Q: What is the target?

A: A DUF4178 domain-containing protein from Flavobacteriales, possibly just one domain of it. The site spans strands, acidic loops and a helical stretch bearing lysines.

Q: The target sequence is: MKIKDKVYCKDIGIYSGQLTKRKNYIVEEKNAENIRIWNDEGKLRWYSDFYFSLNNEPEITSIHIDDEIENIESDAIEVSIEFSDKTKYGMTFTTPQYLDKILDKESYFSSKHFMIIKYLTEESIKSTVLKLDEQNELIENCKKYE

The starting antibody Fv, numbered sequentially along each chain, is: VH: DVQLQESGPSLVKPSQTLSLTCSVTGDSKDSGQWSWIRKFPGNRLEYMGYVSRLIPLLYNPSLKSRISITRDTSKNQYYLDLNSVTTEDTATYYCANRRFIYWGQGTLVTVSA VL: DIVLTQSPATLSVTPGNSVSLSCRASQSAGGLNHWYQQKSHESPRLLIKANSTLMSGIPSRFSGSGSGTDFTLSINSVETEDFGMYFCQQRYPGLLTFGGGTKLEIK

Co-folded model of the target and the binder:
């Protein structure tokens, strides 16, 4: 990254309210590992360059809940996520109660691409997907589809 | 409307692998989770398991060592393999969605020497 | 395993009379029970989901009740088209089972 480059926030980290995912910023100053930018509050601050990229990421265009939620406290629901570049990803949302019932009969549960939330509602699922995206954690918790 | 159709051999010899295909047509894009169920002579229904794009898969524990359920989403086809069959595996086999709203018509498979 | 016991195994009824079919679980399965009808040479059809929710297109003479381990399917004023097999089902995570069935037949 060079001074006066346009960079995009890929991960907001702990900086909710200061950085916005996919928003561009101009590098005003830099050192080996950091850049200084005008943040969302209009303040000139130093941030690790880890939170930024020269290329912007595709946007989420669809969050689809792939099955009817029969019990908001105890179910396992697959969710499909599509991006503006037409790539598709999937993950399973479940609850502690659902997993507890599985463990009544199994000595352990081990699986990839699971997200555990207290209640399975359309709102709670979608908000969790968006929060994971802001933290640059969404794709690493998903299985990429063809 | 979603439609399901089972296909495969009607006769399988003991010790062979029973292999069935479920073909899904209609508005199947909204569900990626398909189950296999069988009905024995005498009208007993047995849930066999389901497949999804993601783990975990739920198999009937009594079939766990012999069963494999797989998918090819590009063809909207779902497959049941049951290894080492015996005459006790003679049944009508159904595919259905995970919530059992849509069912295929069923296919009778006889296991006989 | 969660065993579902349906009673009676066979129920003979004159059309127009009302009947109740019983399903008992060997242990609590989260209180959710589902009912299916299967007529001769047909696939099973979901009638009632989650104890009491009537599926679209199912006549209102069908109703479900119960909780815990005891569940009931009721048919008010049985019609000739209702004869066939009835199965209950539990969908406890990891332990999905069907009952042994009740045959509803003409008296």

How does it sit?

A: Every structure and binding outcome here is computed, not measured. Binder residues carry VH or VL, and all others are the target's. VH R98, VH R99 and VL R91 face an acidic patch of D67, E70 and D75. VH CDR2 lies against the strands around E78, and VL CDR3 meets the helical residues Y98, K101 and I102.

Q: Does VH K29W/S52H/P56V/R99Y improve binding?

A: No, predicted binding is worse, so the start remains the baseline. VH R99 forms salt bridges with D67, E70 and D75, which tyrosine cannot do, and VH S52 hydrogen-bonds to E78. Either loss could matter, but the variant has no reliable pose to inspect.

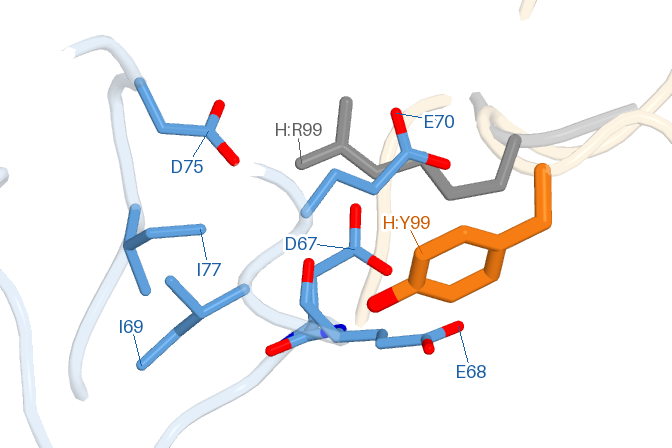
VH R99Y laid onto the earlier pose near D67, E70 and D75, with the old side chain gray, the new one orange and target residues blue. These views use one predicted model apiece and draw its polar contacts as dashes; the text follows the consensus of the predictions, so the two can differ.

Q: Tell me whether VH S31R with VL L95F gains or loses affinity.

A: Neither; predicted affinity is about the same, and the baseline stays. VH R31 reaches H64 and D66, where serine only grazes D66. However, VL F95 gives up leucine's contact with K105, and VL Y92 loses K101 and D104. Gains and losses may cancel.

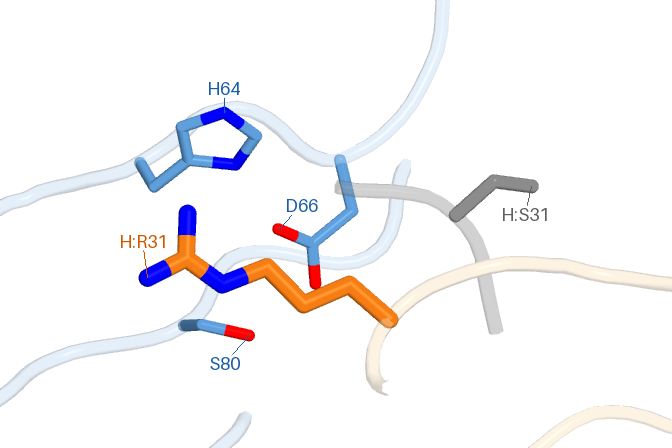
VH S31R beside H64, D66 and S80, with the old binder laid onto the new pose.

Q: What's the binding verdict on VH Q33Y/P56N with VL G30D/P93L?

A: Favorable: stronger predicted binding, making this the baseline. VH Y33 trades glutamine's hydrogen bond to D67 for one to the E78 backbone and lies against D66, D67 and E78. VH N56 adds a hydrogen bond to E78, VL D30 pairs with K101, and VL L93 keeps proline's helical contacts. The pose also shifts, so no single edit can claim the gain.

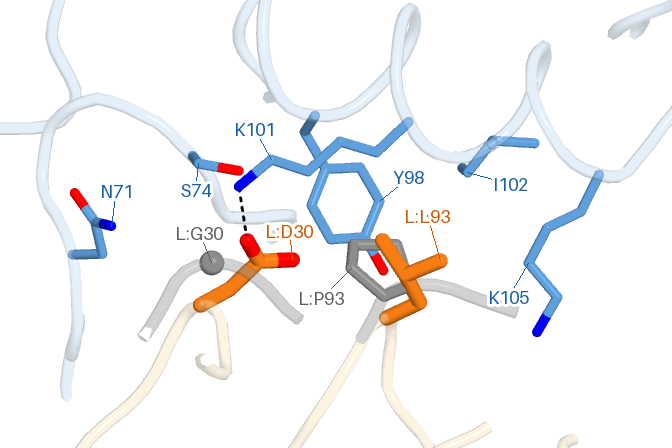
VL P93L and VL G30D among N71, S74, Y98, K101 and I102.

Q: Does VH Y33D/N56R with VL R91L/L93F improve binding?

A: No, it is predicted to bind far worse, with no dependable placement, and is dropped. Aspartate at VH 33 would put negative charge beside D66, D67 and E78, while leucine at VL 91 cannot keep arginine's salt bridges to D67 and D75. Both are plausible causes.

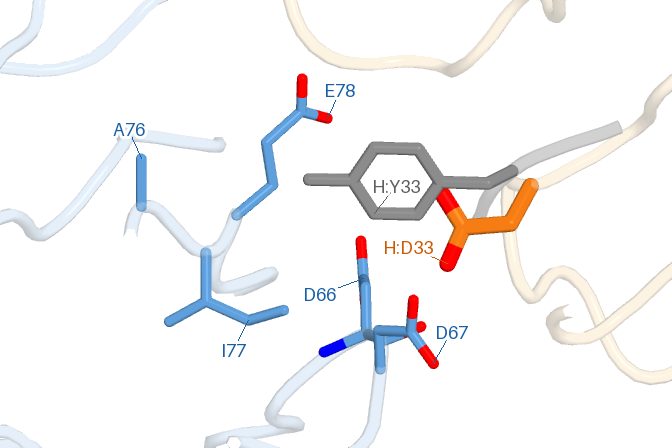
VH Y33D laid onto the earlier pose near D66, D67 and E78.

Q: Does VH R53P with VL Y92R gain or lose affinity?

A: It loses a great deal of predicted affinity, and the baseline holds. VH R53 pairs with D66, hydrogen-bonds to S80 and rests on Y145. Proline lacks that reach and may distort the loop, while VL R92 would bring positive charge near K101. The pose is too uncertain to separate these effects.

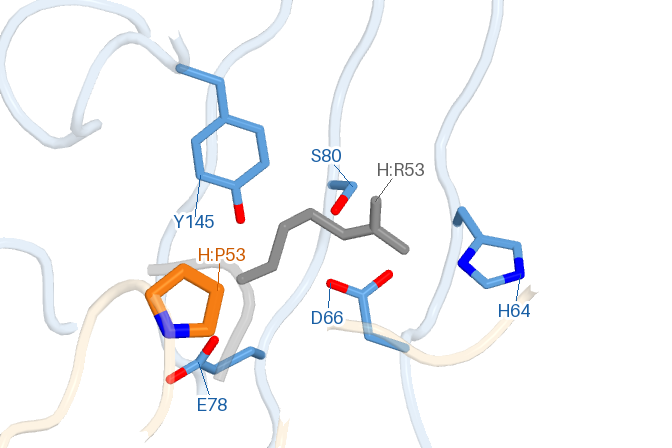
VH R53P near D66, S80 and Y145.

Q: What's the verdict on VH Y33F alone?

A: Unfavorable: much weaker predicted binding and no trustworthy pose, so tyrosine stays. Phenylalanine keeps the ring and removes only the hydroxyl, the group able to hydrogen-bond to the E78 backbone. The position seems to need a hydrogen-bond donor, which the original glutamine also offers.

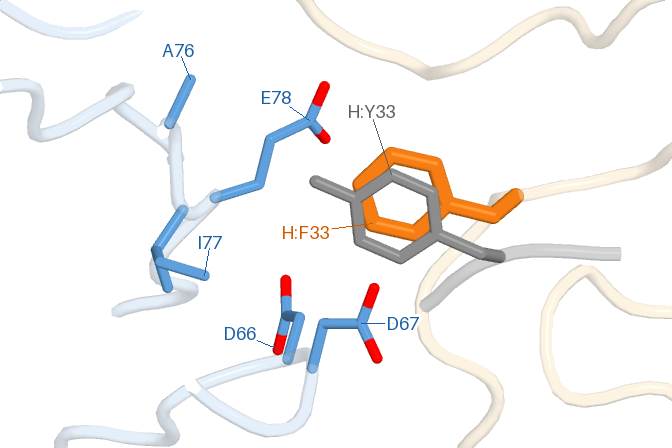
VH Y33F beside D66, D67 and E78.

Q: Does VH I101R with VL G31N/N51H/G94E improve binding?

A: Yes, in the predictions, and it becomes the baseline. VH R101 forms a salt bridge with E68, where isoleucine has no lasting contact. VL E94 hydrogen-bonds to Y98, as the glycine backbone does before it, while VL N31 and VL H51 make no consistent contact. Nearby, VH R99 regains D75 and VL R91 swaps D67 for E70. Better charge matching is a likely contributor, though no edit is isolated.

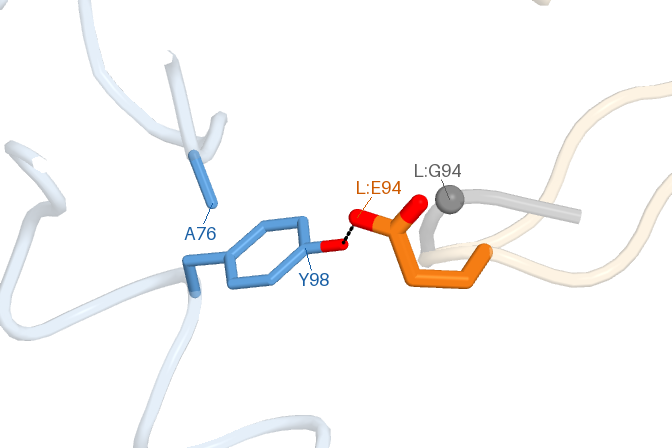
VL G94E with A76 and Y98.

Q: Tell me whether VH G32K gains or loses affinity.

A: It loses predicted affinity, so glycine stays. Lysine keeps the backbone hydrogen bond to D66 and adds contact with H64 and D66, but VH R53 loses its salt bridge to D66. The new side chain may crowd out a useful neighbor, even though its charge suits the surface.

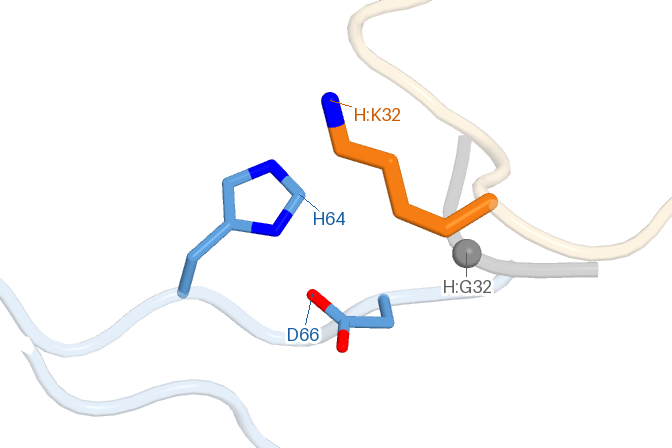
VH G32K beside H64 and D66.

Q: What's the binding verdict on VH D30G/S52N with VL Y92L/L93T?

A: Unfavorable: far weaker predicted binding, with no settled pose, and the baseline stands. VL Y92 lies against K101 and K105, and VL L93 against Y98, K101 and I102, so smaller side chains may cover this surface poorly. The edits could also disturb the hydrogen bonds from VH S52 to E78 and from the VH D30 backbone to H64.

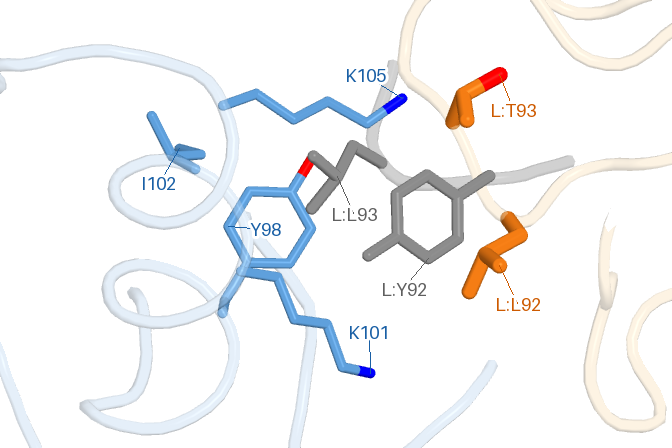
VL L93T and VL Y92L laid onto the earlier pose near Y98, K101, I102 and K105.

Q: Does VH S31Y/G32E/R53K/R99K improve binding?

A: No, modelled binding is much worse, and none of it is kept. VH K99 retains the salt bridge to E70 but loses those to D67 and D75, and VH K53 no longer pairs with D66. Lysine's compact amine probably cannot span partners as arginine's broad guanidinium does. VH E32 also sets an acid against D66, while VH Y31 only brushes the target.

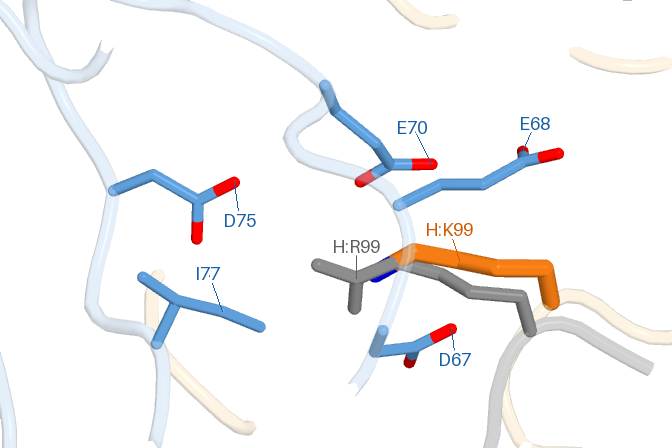
VH R99K among D67, E68, E70 and D75.

Q: Does VL D30N/Y92W gain or lose affinity?

A: Neither; computed affinity is roughly unchanged, as the baseline remains. VL N30 gives up the salt bridge to K101, while VL W92 rests on S74 and K101 and hydrogen-bonds to K101 through its backbone. VL L93 loses Y98 and K101, and VL R91 loses D75. The larger ring may offset these losses.

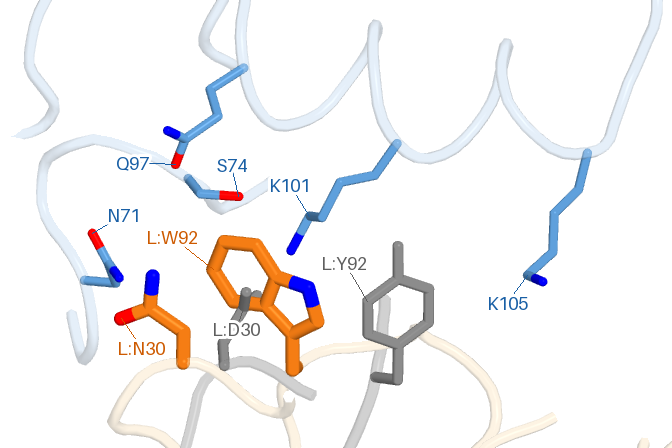
VL Y92W and VL D30N near N71, S74 and K101.

Q: What's the verdict on VH S52D/R53F/L54R/R98W?

A: Unfavorable: much weaker predicted binding, no credible pose and no change of baseline. The edits remove arginines paired with D66 and D67, put an acid beside E78, and replace the leucine nestled among G90, M91, K143 and Y145 with a charged residue. Any of these could contribute.

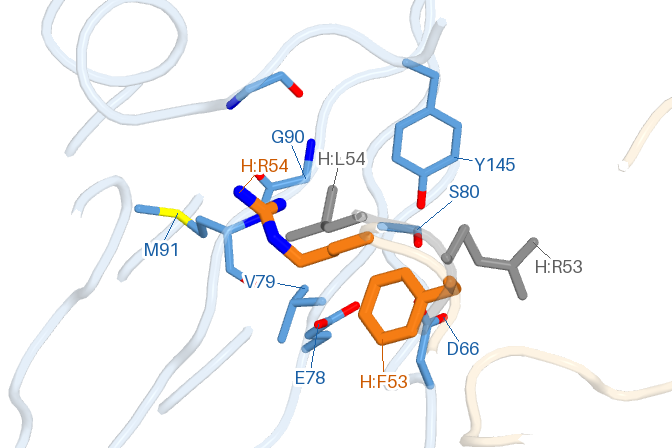
VH L54R and VH R53F laid onto the earlier pose near D66, E78, M91, K143 and Y145.

Q: Does VH I55E improve binding?

A: Yes, predicted binding improves, and the edit joins the baseline. Glutamate, like isoleucine, only skims K143, and the new contact is elsewhere, between VL L32 and E70. Longer-range attraction to the lysine is possible, but the contacts don't really explain the gain.

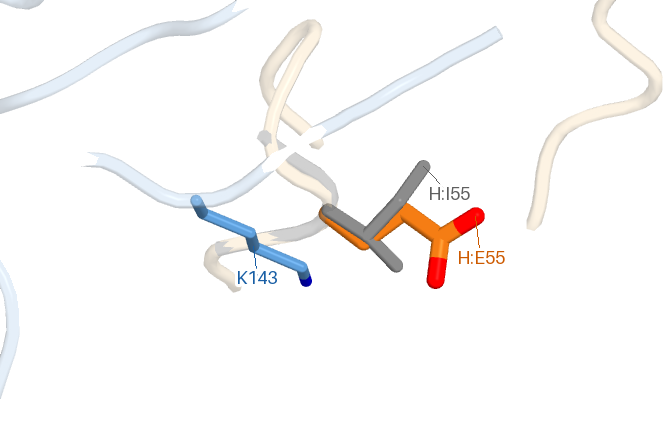
VH I55E near K143.

Q: Tell me whether VH K29F/L58F gains or loses affinity.

A: It gains predicted affinity and becomes the baseline. Neither phenylalanine steadily touches the target, and VH 29 loses its backbone hydrogen bond to H64. A salt bridge appears between VL D1 and K105, far from both edits. The effect may be indirect, and its cause is unclear.

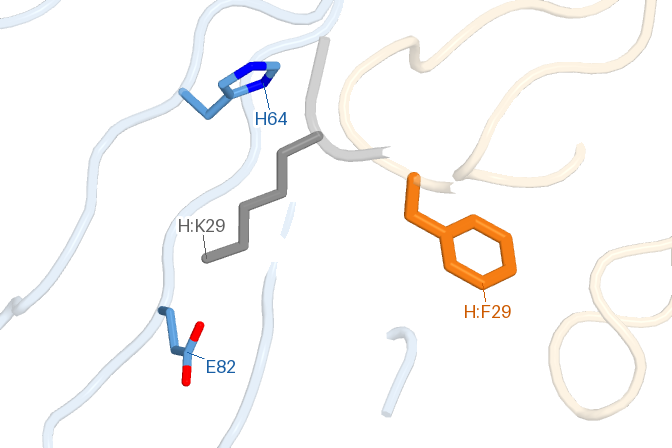
VH K29F with H64 and E82.

Q: What's the binding verdict on VH R53W/R98E with VL R91K/E94S?

A: Unfavorable: far weaker predicted binding, so it is set aside. VH W53 keeps Y145 but loses D66 and S80. VH E98 loses the salt bridge to D67, which would be expected to repel it. VL K91 holds D75 but not E70, while VL S94 still bonds to Y98. Hydrogen bonds to D66, E68 and E78 vanish too, suggesting that the arginines support a wider network.

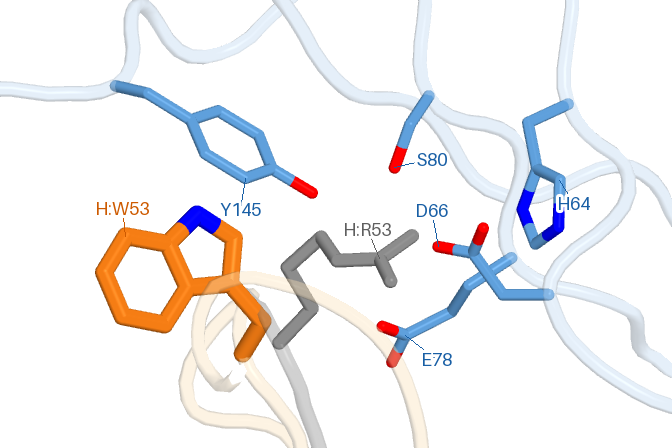
VH R53W near D66, S80 and Y145.

Q: Does VH Y33F/R99L with VL D30E/Y92L improve binding?

A: No, it is predicted to be far worse, and the baseline stays. VH L99 still touches D67, E68 and E70 but makes no salt bridges, and VH F33 lacks the hydrogen bond to the E78 backbone. VL E30 and VL L92 hardly reach K101. VH E55 now pairs with K143, apparently too little to compensate.

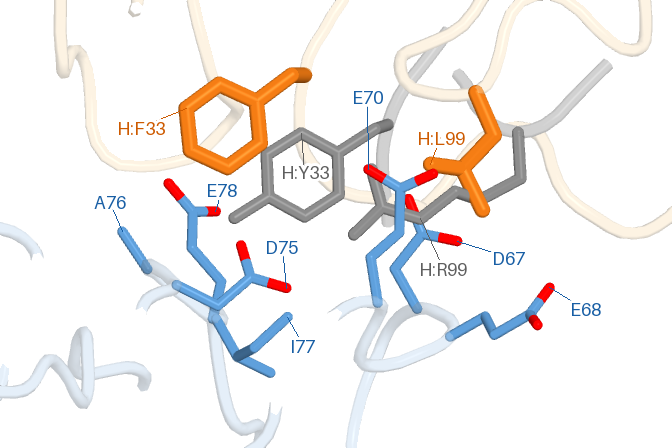
VH R99L and VH Y33F among D67, E68, E70, D75 and E78.

Q: Which design comes out best overall?

A: The baseline reached with VH K29F/L58F, which has a confidently modelled interface and is predicted to bind far better than the start. It carries VH K29F/Q33Y/I55E/P56N/L58F/I101R and VL G30D/G31N/N51H/P93L/G94E.

Its sequence is: VH: DVQLQESGPSLVKPSQTLSLTCSVTGDSFDSGYWSWIRKFPGNRLEYMGYVSRLENLFYNPSLKSRISITRDTSKNQYYLDLNSVTTEDTATYYCANRRFRYWGQGTLVTVSA VL: DIVLTQSPATLSVTPGNSVSLSCRASQSADNLNHWYQQKSHESPRLLIKAHSTLMSGIPSRFSGSGSGTDFTLSINSVETEDFGMYFCQQRYLELLTFGGGTKLEIK

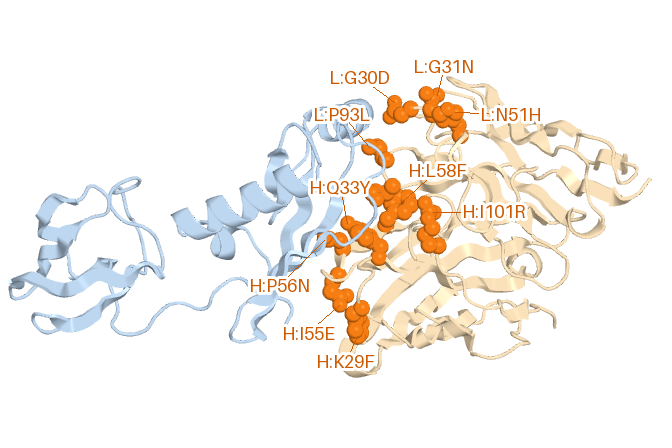
The whole final complex, with the target pale blue, the binder pale orange and side chains that differ from the start as orange spheres.

Q: What does this target want from a binder?

A: The predictions favor arginines facing its acidic loops: VH R53 at D66, VH R98 at D67, VH R99 across D67, E70 and D75, VH R101 at E68, and VL R91 at E70 and D75. That evidence comes from combined edits. Single edits support tyrosine at VH 33, glycine at VH 32 and glutamate at VH 55.

Along the strands, they favor VH S52 and VH N56 hydrogen-bonding to E78, with VH L54 against G90 and M91. At the helical stretch, they favor an aromatic ring at VL 92, leucine at VL 93 and a hydrogen bond from VL 94 to Y98. VL D30 suits K101, though it may be dispensable.

The predictions argue against removing the VH Y33 hydroxyl, crowding D66 from VH 32, placing acids against the acidic loops, and replacing the interface arginines, even with lysine.